# Designing a minibinder for a bacterial lyase family enzyme

The target is a bacterial catechol 2,3-dioxygenase-like lactoylglutathione lyase family enzyme.

Target sequence: MEISGIAHIQITVNDLQQAMPFYESVLGFMGMQPVVKAPNGLYMIGGKTAVALTRSSSAHRETPFDQRRIGLHHLCFRAKAAEDIDALYEFLVEKGVTIVHPPEEGDWAPGYYSLLFEDPEGIRLEVNFVPGKGHFANLEQLPLKTLPGYEHYPE

Starting binder sequence: SFSFDDLTPEQQAVLRRLAERYPDALGIDVIDVESLSLREAIDLPMAYLSEDGDDVSGVEEFLRDPEFTEADGIETLRNMLNVIARRIGLN

Modelled complex:
Amino acid sequence: MEISGIAHIQITVNDLQQAMPFYESVLGFMGMQPVVKAPNGLYMIGGKTAVALTRSSSAHRETPFDQRRIGLHHLCFRAKAAEDIDALYEFLVEKGVTIVHPPEEGDWAPGYYSLLFEDPEGIRLEVNFVPGKGHFANLEQLPLKTLPGYEHYPE
Amino acid sequence: SFSFDDLTPEQQAVLRRLAERYPDALGIDVIDVESLSLREAIDLPMAYLSEDGDDVSGVEEFLRDPEFTEADGIETLRNMLNVIARRIGLN
């Protein structure tokens, strides 16, 4: 058995009226399209997945998000190119979105490039780009010493 | 109430194509798209999007919510038909 990926992520938010324009705008910039856009929520599809929003129950309406609490730490989307990360950053800055860190290279893989930001309630969102198989087509270009689990490769 | 004539010509064209492609989605031998209920009209693009690799199963929760009105359903139908129109090159 092999899964094809995450089918959908459903996010509970406290203030749906505030969250819906944010997610529609940001996910729309990333190429997702709305299927449901209604007072009770948002359902957007794209990239063979879906992101949905629903309102928290009244009993939990005052509980803030905290990524160190059991549950969601962050959500990461994969972009097709590094240029998409830069374009998204400019869009988010223009919209006044809270940026956790601007586009930067990371240590997670050769050429890993990502941007981290927050929704209006502090839910952590990342968009990354990781170079494709072409970056490993020539072993002389592979920075093996910086990759976890590659210590057995010849240098 | 929902009427086929409330859809744009492009949306109508998509819905006709879906009725021809997915008659089994409604369990009907012959689909008359102009006489579909709103729920039947929604089920056709749902079948297409599901076969095209999207997960639209989560949409059902919203359709069943008491706060979800007929107007919301019509807008949902339009949104799905617009997505499909873009994918098959009618936009």

All structures and changes in binding here are computational predictions, unconfirmed by measurement.

## 1. F62Y and R87K

For F62Y with R87K, the predicted effect on binding is neutral. The binder's F62, in helix 3, nestles among the target's V36, N40, G41, Y43, A52 and T54. Tyrosine keeps most of this packing, loses T54, and adds backbone-mediated hydrogen bonds with N40 and L53. In helix 4, R87 only grazes the target's I45, and lysine makes no lasting contact.

The new bonds may merely repay the cost of burying a hydroxyl. The starting sequence remains the current lead.

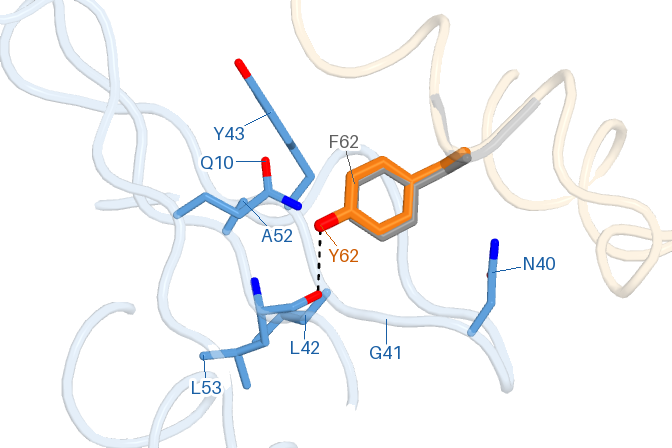
F62Y, with the old side chain in gray, the new one in orange, and target residues including N40, Y43 and L53 in blue. Dashes in these pictures mark polar contacts in a single prediction; only those that persist from model to model count as bonds in the text.

## 2. N79L

In the predictions, the N79L variant looks like a better binder than the current lead. Asparagine at this helix 4 position rests against the target's V35 and hydrogen-bonds to its backbone. Leucine gives up that bond but spreads across P34, V35 and V36, while the binder's T76 eases away from V35.

This stretch of target strand is nonpolar, so covering it with a hydrophobic side chain is probably worth more than the hydrogen bond. N79L is carried forward.

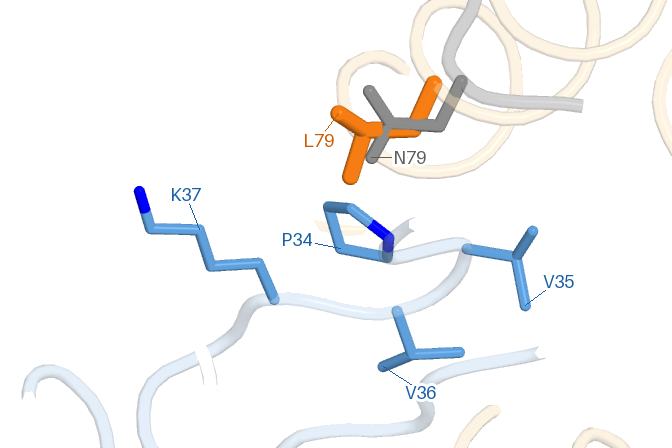
N79L beside the target's P34, V35, V36 and K37.

## 3. R86E

Carrying R86E, the binder is predicted to hold the target about as well as the current lead does. R86, in helix 4, hardly reaches the target's Q33, whereas glutamate hydrogen-bonds to it. A carboxylate suits glutamine's amide, but competition from water may leave little net gain. The replacement is set aside.

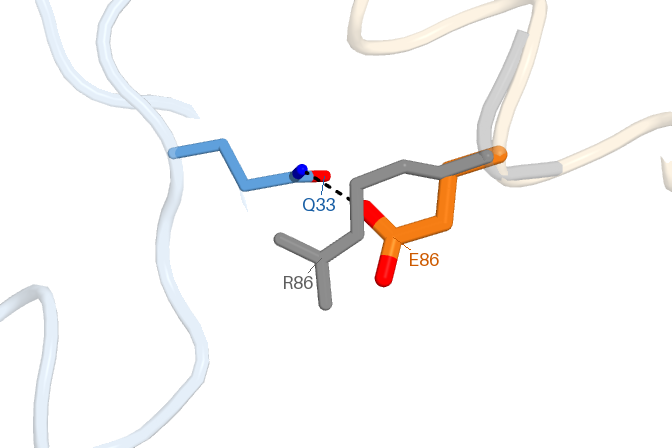
R86E next to the target's Q33.

## 4. D72E and L79I

Together, D72E and L79I are expected to leave the binder far less able to bind the target. Both sit in helix 4. The longer E72 keeps aspartate's contact with the target's A38 and also reaches P39. I79 holds on to the target's V35 but trades P34 and V36 for K37.

Isoleucine branches close to the backbone, which may suit both the helix and this surface less well than leucine's shape, although D72E could share the blame. Neither is kept.

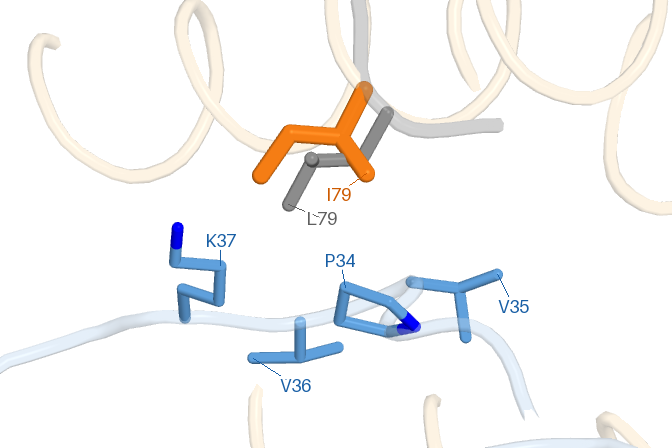
L79I against the target strand from P34 to K37.

## 5. E67N

For E67N, the computed verdict on binding is neutral. The binder's loop residue E67 only brushes the target's N40, and asparagine has no consistent partner. The charge seems to matter little in this setting, and the current lead stands.

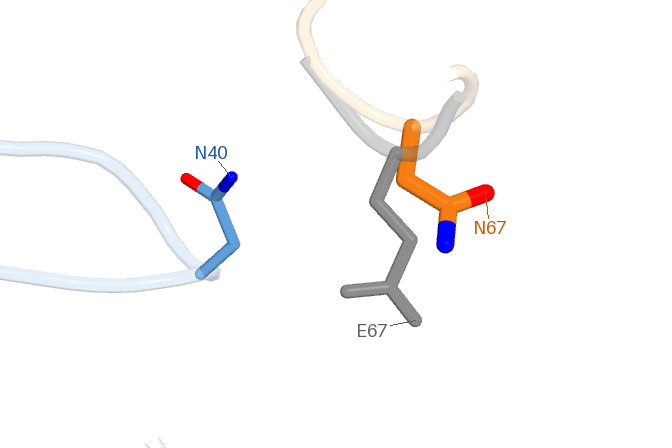
E67N near the target's N40.

## 6. A13S, D54F and L79N

As modelled, the variant with A13S, D54F and L79N looks like a much worse binder than the current lead. Position 13, in helix 1, stays off the interface, and loop position 54 leans on the target's I45 as either aspartate or phenylalanine. N79 regains its hydrogen bond to the target's V35 backbone, and the binder's T76 returns to V35, but the packing with P34 and V36 disappears.

Undoing design 2 probably explains part of the drop, though the other replacements may contribute. All are discarded.

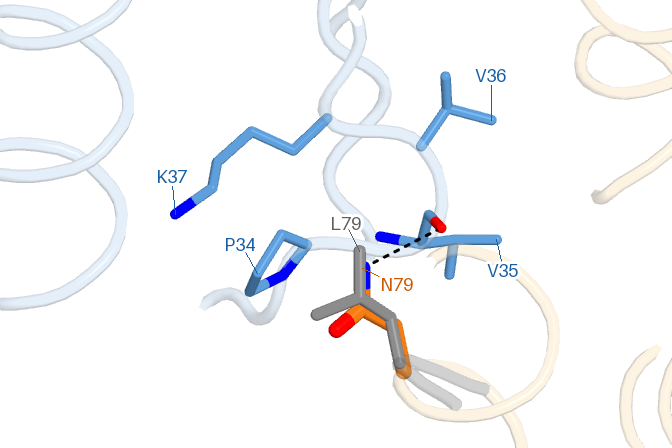
L79N with the target's P34, V35, V36 and K37.

## 7. D55N, E75A and L79I

With D55N, E75A and L79I, the predicted interaction is weaker than that of the current lead. The binder's loop residue D55 hydrogen-bonds to the target's H8. Asparagine keeps the contacts with A7 and Y43 but leaves H8, instead touching T49 and bonding to the K48 backbone. In helix 4, A75 loses a faint contact with the target's K37, and I79 misses V36.

Elsewhere, the binder's F62 shifts from the target's V36 to Q10, while its V56 and G58 pick up the target's I45 and Y43, respectively. Losing the H8 bond and the packing on V36 may outweigh these additions, but the effects cannot be separated. None is kept.

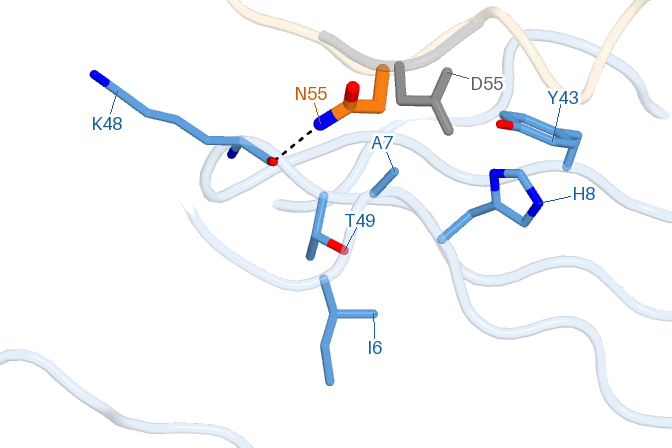
D55N among target residues including A7, H8, Y43, K48 and T49.

## 8. D54I, E61S and T76M

D54I, E61S and T76M are predicted to leave the binder less able to bind. I54 meets the target's I45, as aspartate does. In helix 3, the short S61 loses glutamate's hydrogen bond to the target's Q10. In helix 4, M76 settles on the target's V36, and the binder's L79 loses that contact. The binder's F62 also parts from the target's Y43, while its E67 gains N40.

The missing Q10 bond and crowding by methionine are both plausible causes. The current lead is unchanged.

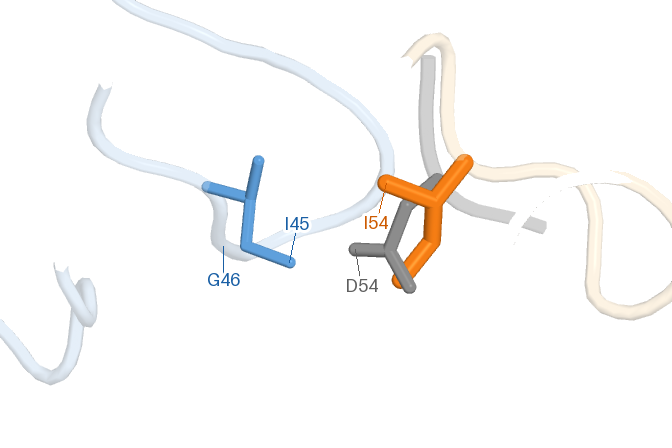
D54I beside the target's I45 and G46.

## 9. T76S and R86E

For T76S with R86E, the predicted verdict is favorable. T76 only skims the target's V35 and V36, whereas serine hydrogen-bonds to the V35 backbone. E86 again bonds to the target's Q33, and the binder's L79 lets go of V36.

Since R86E alone is neutral in design 3, the gain appears to need T76S, by itself or in combination. Serine may satisfy the strand backbone much as N79 does in the starting binder, while leucine still covers P34 and V35. Both replacements join the current lead.

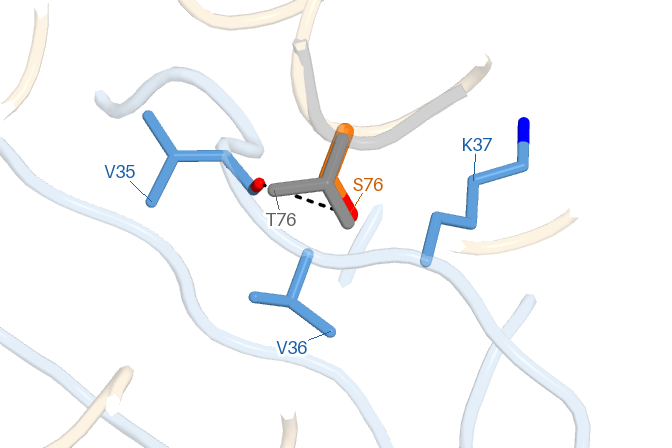
T76S alongside the target's V35, V36 and K37.

## 10. R17N, T69S and I88F

The variant with R17N, T69S and I88F is modelled as a better binder than the current lead. These positions lie in helix 1, a loop and helix 4, respectively, and none keeps contact with the target before or after. The contacts do not explain the gain, and no single replacement can be credited. All three are carried forward.

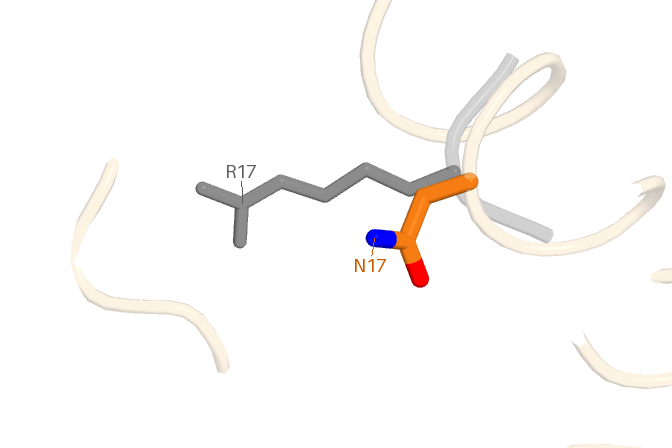
R17N, with no target residue near enough to draw.

## 11. S50D

Carrying S50D, the binder forms a computed interaction that roughly matches the current lead's. Neither side chain at this helix 2 position engages the target. The binder's D55 gains a hydrogen bond to the target's Y43, apparently to little effect, and S50D is not kept.

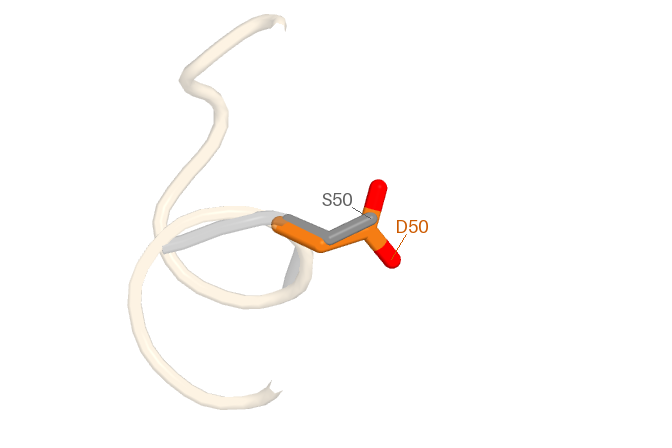
S50D on the binder, with no target residue in range.

## 12. G27R

G27R is expected to leave the binder about as able to bind as before. Arginine adds bulk and positive charge to a binder loop, but like glycine it finds no stable partner on the target. The current lead keeps G27.

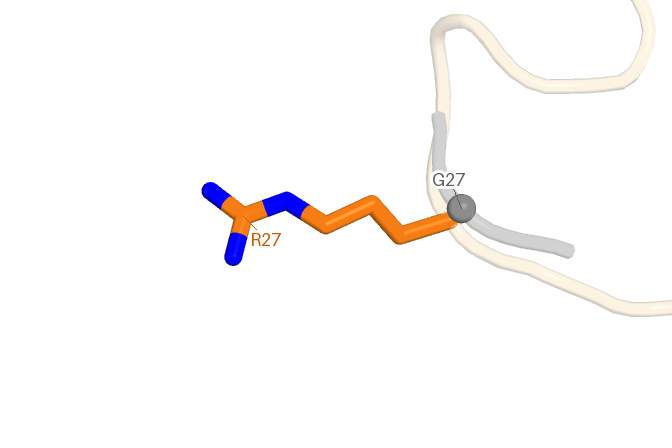
G27R, with no target residue close enough to appear.

## 13. L79W and R87I

Looking at L79W with R87I, the binding prediction is unfavorable. Tryptophan covers the target's P34 and V35 just as leucine does, and I87 loses arginine's glancing contact with I45. The binder's D55 gains a hydrogen bond to the target's Y43, but its S76 loses the bond to the V35 backbone.

The bulky indole may hold serine away from the strand, although R87I is not tested separately. Both are dropped.

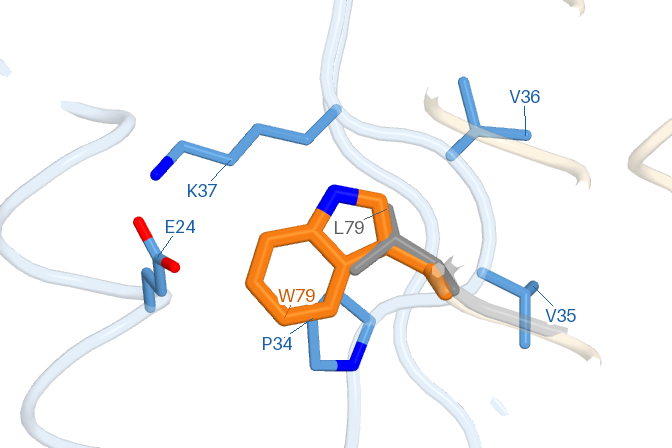
L79W with the target's E24 and the strand from P34 to K37.

## 14. E67I, E75D and L79V

In the predictions, the variant with E67I, E75D and L79V looks like a worse binder than the current lead. In that lead, E67 lies against the target's N40 and forms a salt bridge with its R55. Isoleucine stays on N40 and adds a backbone hydrogen bond, but cannot pair with a charge. D75 loses a light touch on the target's K37, and V79 still meets P34 and V35.

Farther off, the binder's D55 loses its bonds to the target's H8 and Y43, and its V59 leaves V36. New packing, of binder V56 on target I45 and binder F62 on target Q10 and L42, seems not to compensate. No replacement can be singled out, and none is kept.

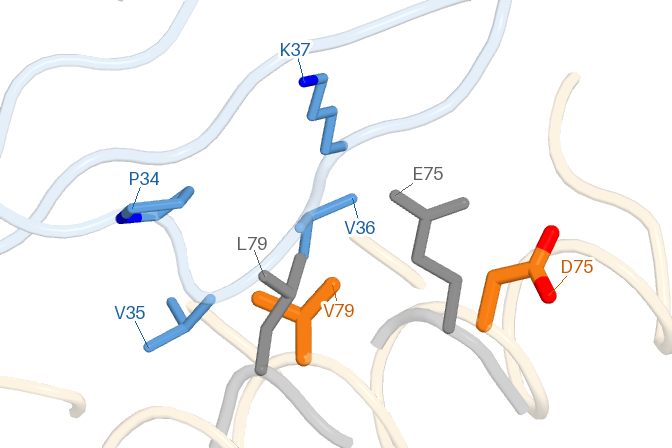
L79V and E75D near the target's P34, V35, V36 and K37.

## 15. R64E

With R64E, the binder's predicted interaction is stronger than that of the current lead. Neither residue at this helix 3 position makes a persistent target contact, so direct contacts do not explain the result. Reversing the charge might help through longer-range electrostatics or the binder's own structure. R64E is kept.

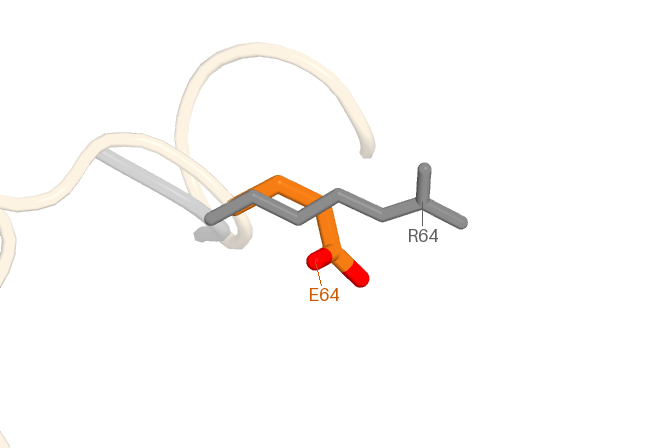
R64E, with no target residue within drawing distance.

## What this target wants from a binder

Design 15 is the best overall, combining R17N, R64E, T69S, T76S, N79L, R86E and I88F. It is predicted to bind far better than the starting binder, and its interface is modelled with confidence.

Final sequence: SFSFDDLTPEQQAVLRNLAERYPDALGIDVIDVESLSLREAIDLPMAYLSEDGDDVSGVEEFLEDPEFSEADGIESLRLMLNVIAERFGLN

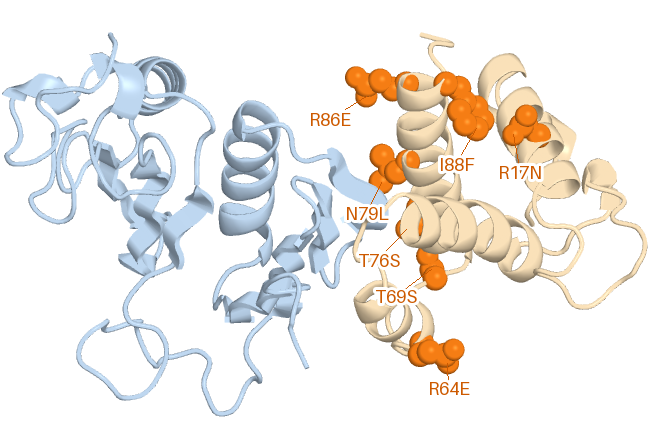
The final complex, with the target in pale blue, the binder in pale orange, and side chains that differ from the start as orange spheres.

The predictions favor hydrophobic cover for the target's strands. The clearest case is leucine at binder position 79, over the target's P34 and V35. An aromatic ring at binder position 62 fits against V36, Y43 and A52, with no evident advantage for tyrosine. The binder's L49, V59, F68, M80 and V83 add packing, though they are never varied.

Around this core, the favored design places polar side chains: a small serine at 76 for the target's V35 backbone (a bond that is not steady in the final model), aspartate at 55 for H8 and Y43, and glutamate at 61 for Q10. Glutamate at 86 pairs with Q33 but is neutral alone. Away from the interface, the predictions also favor the binder's E64 and its combination of N17, S69 and F88.

They disfavor asparagine at 79. Designs with isoleucine, valine or tryptophan there also fare worse, as do those that put a hydrophobic residue at 54 or methionine at 76, or that give up D55, E61 or the E67 salt bridge. These come only alongside other replacements, so each is a reason for caution rather than a firm rule.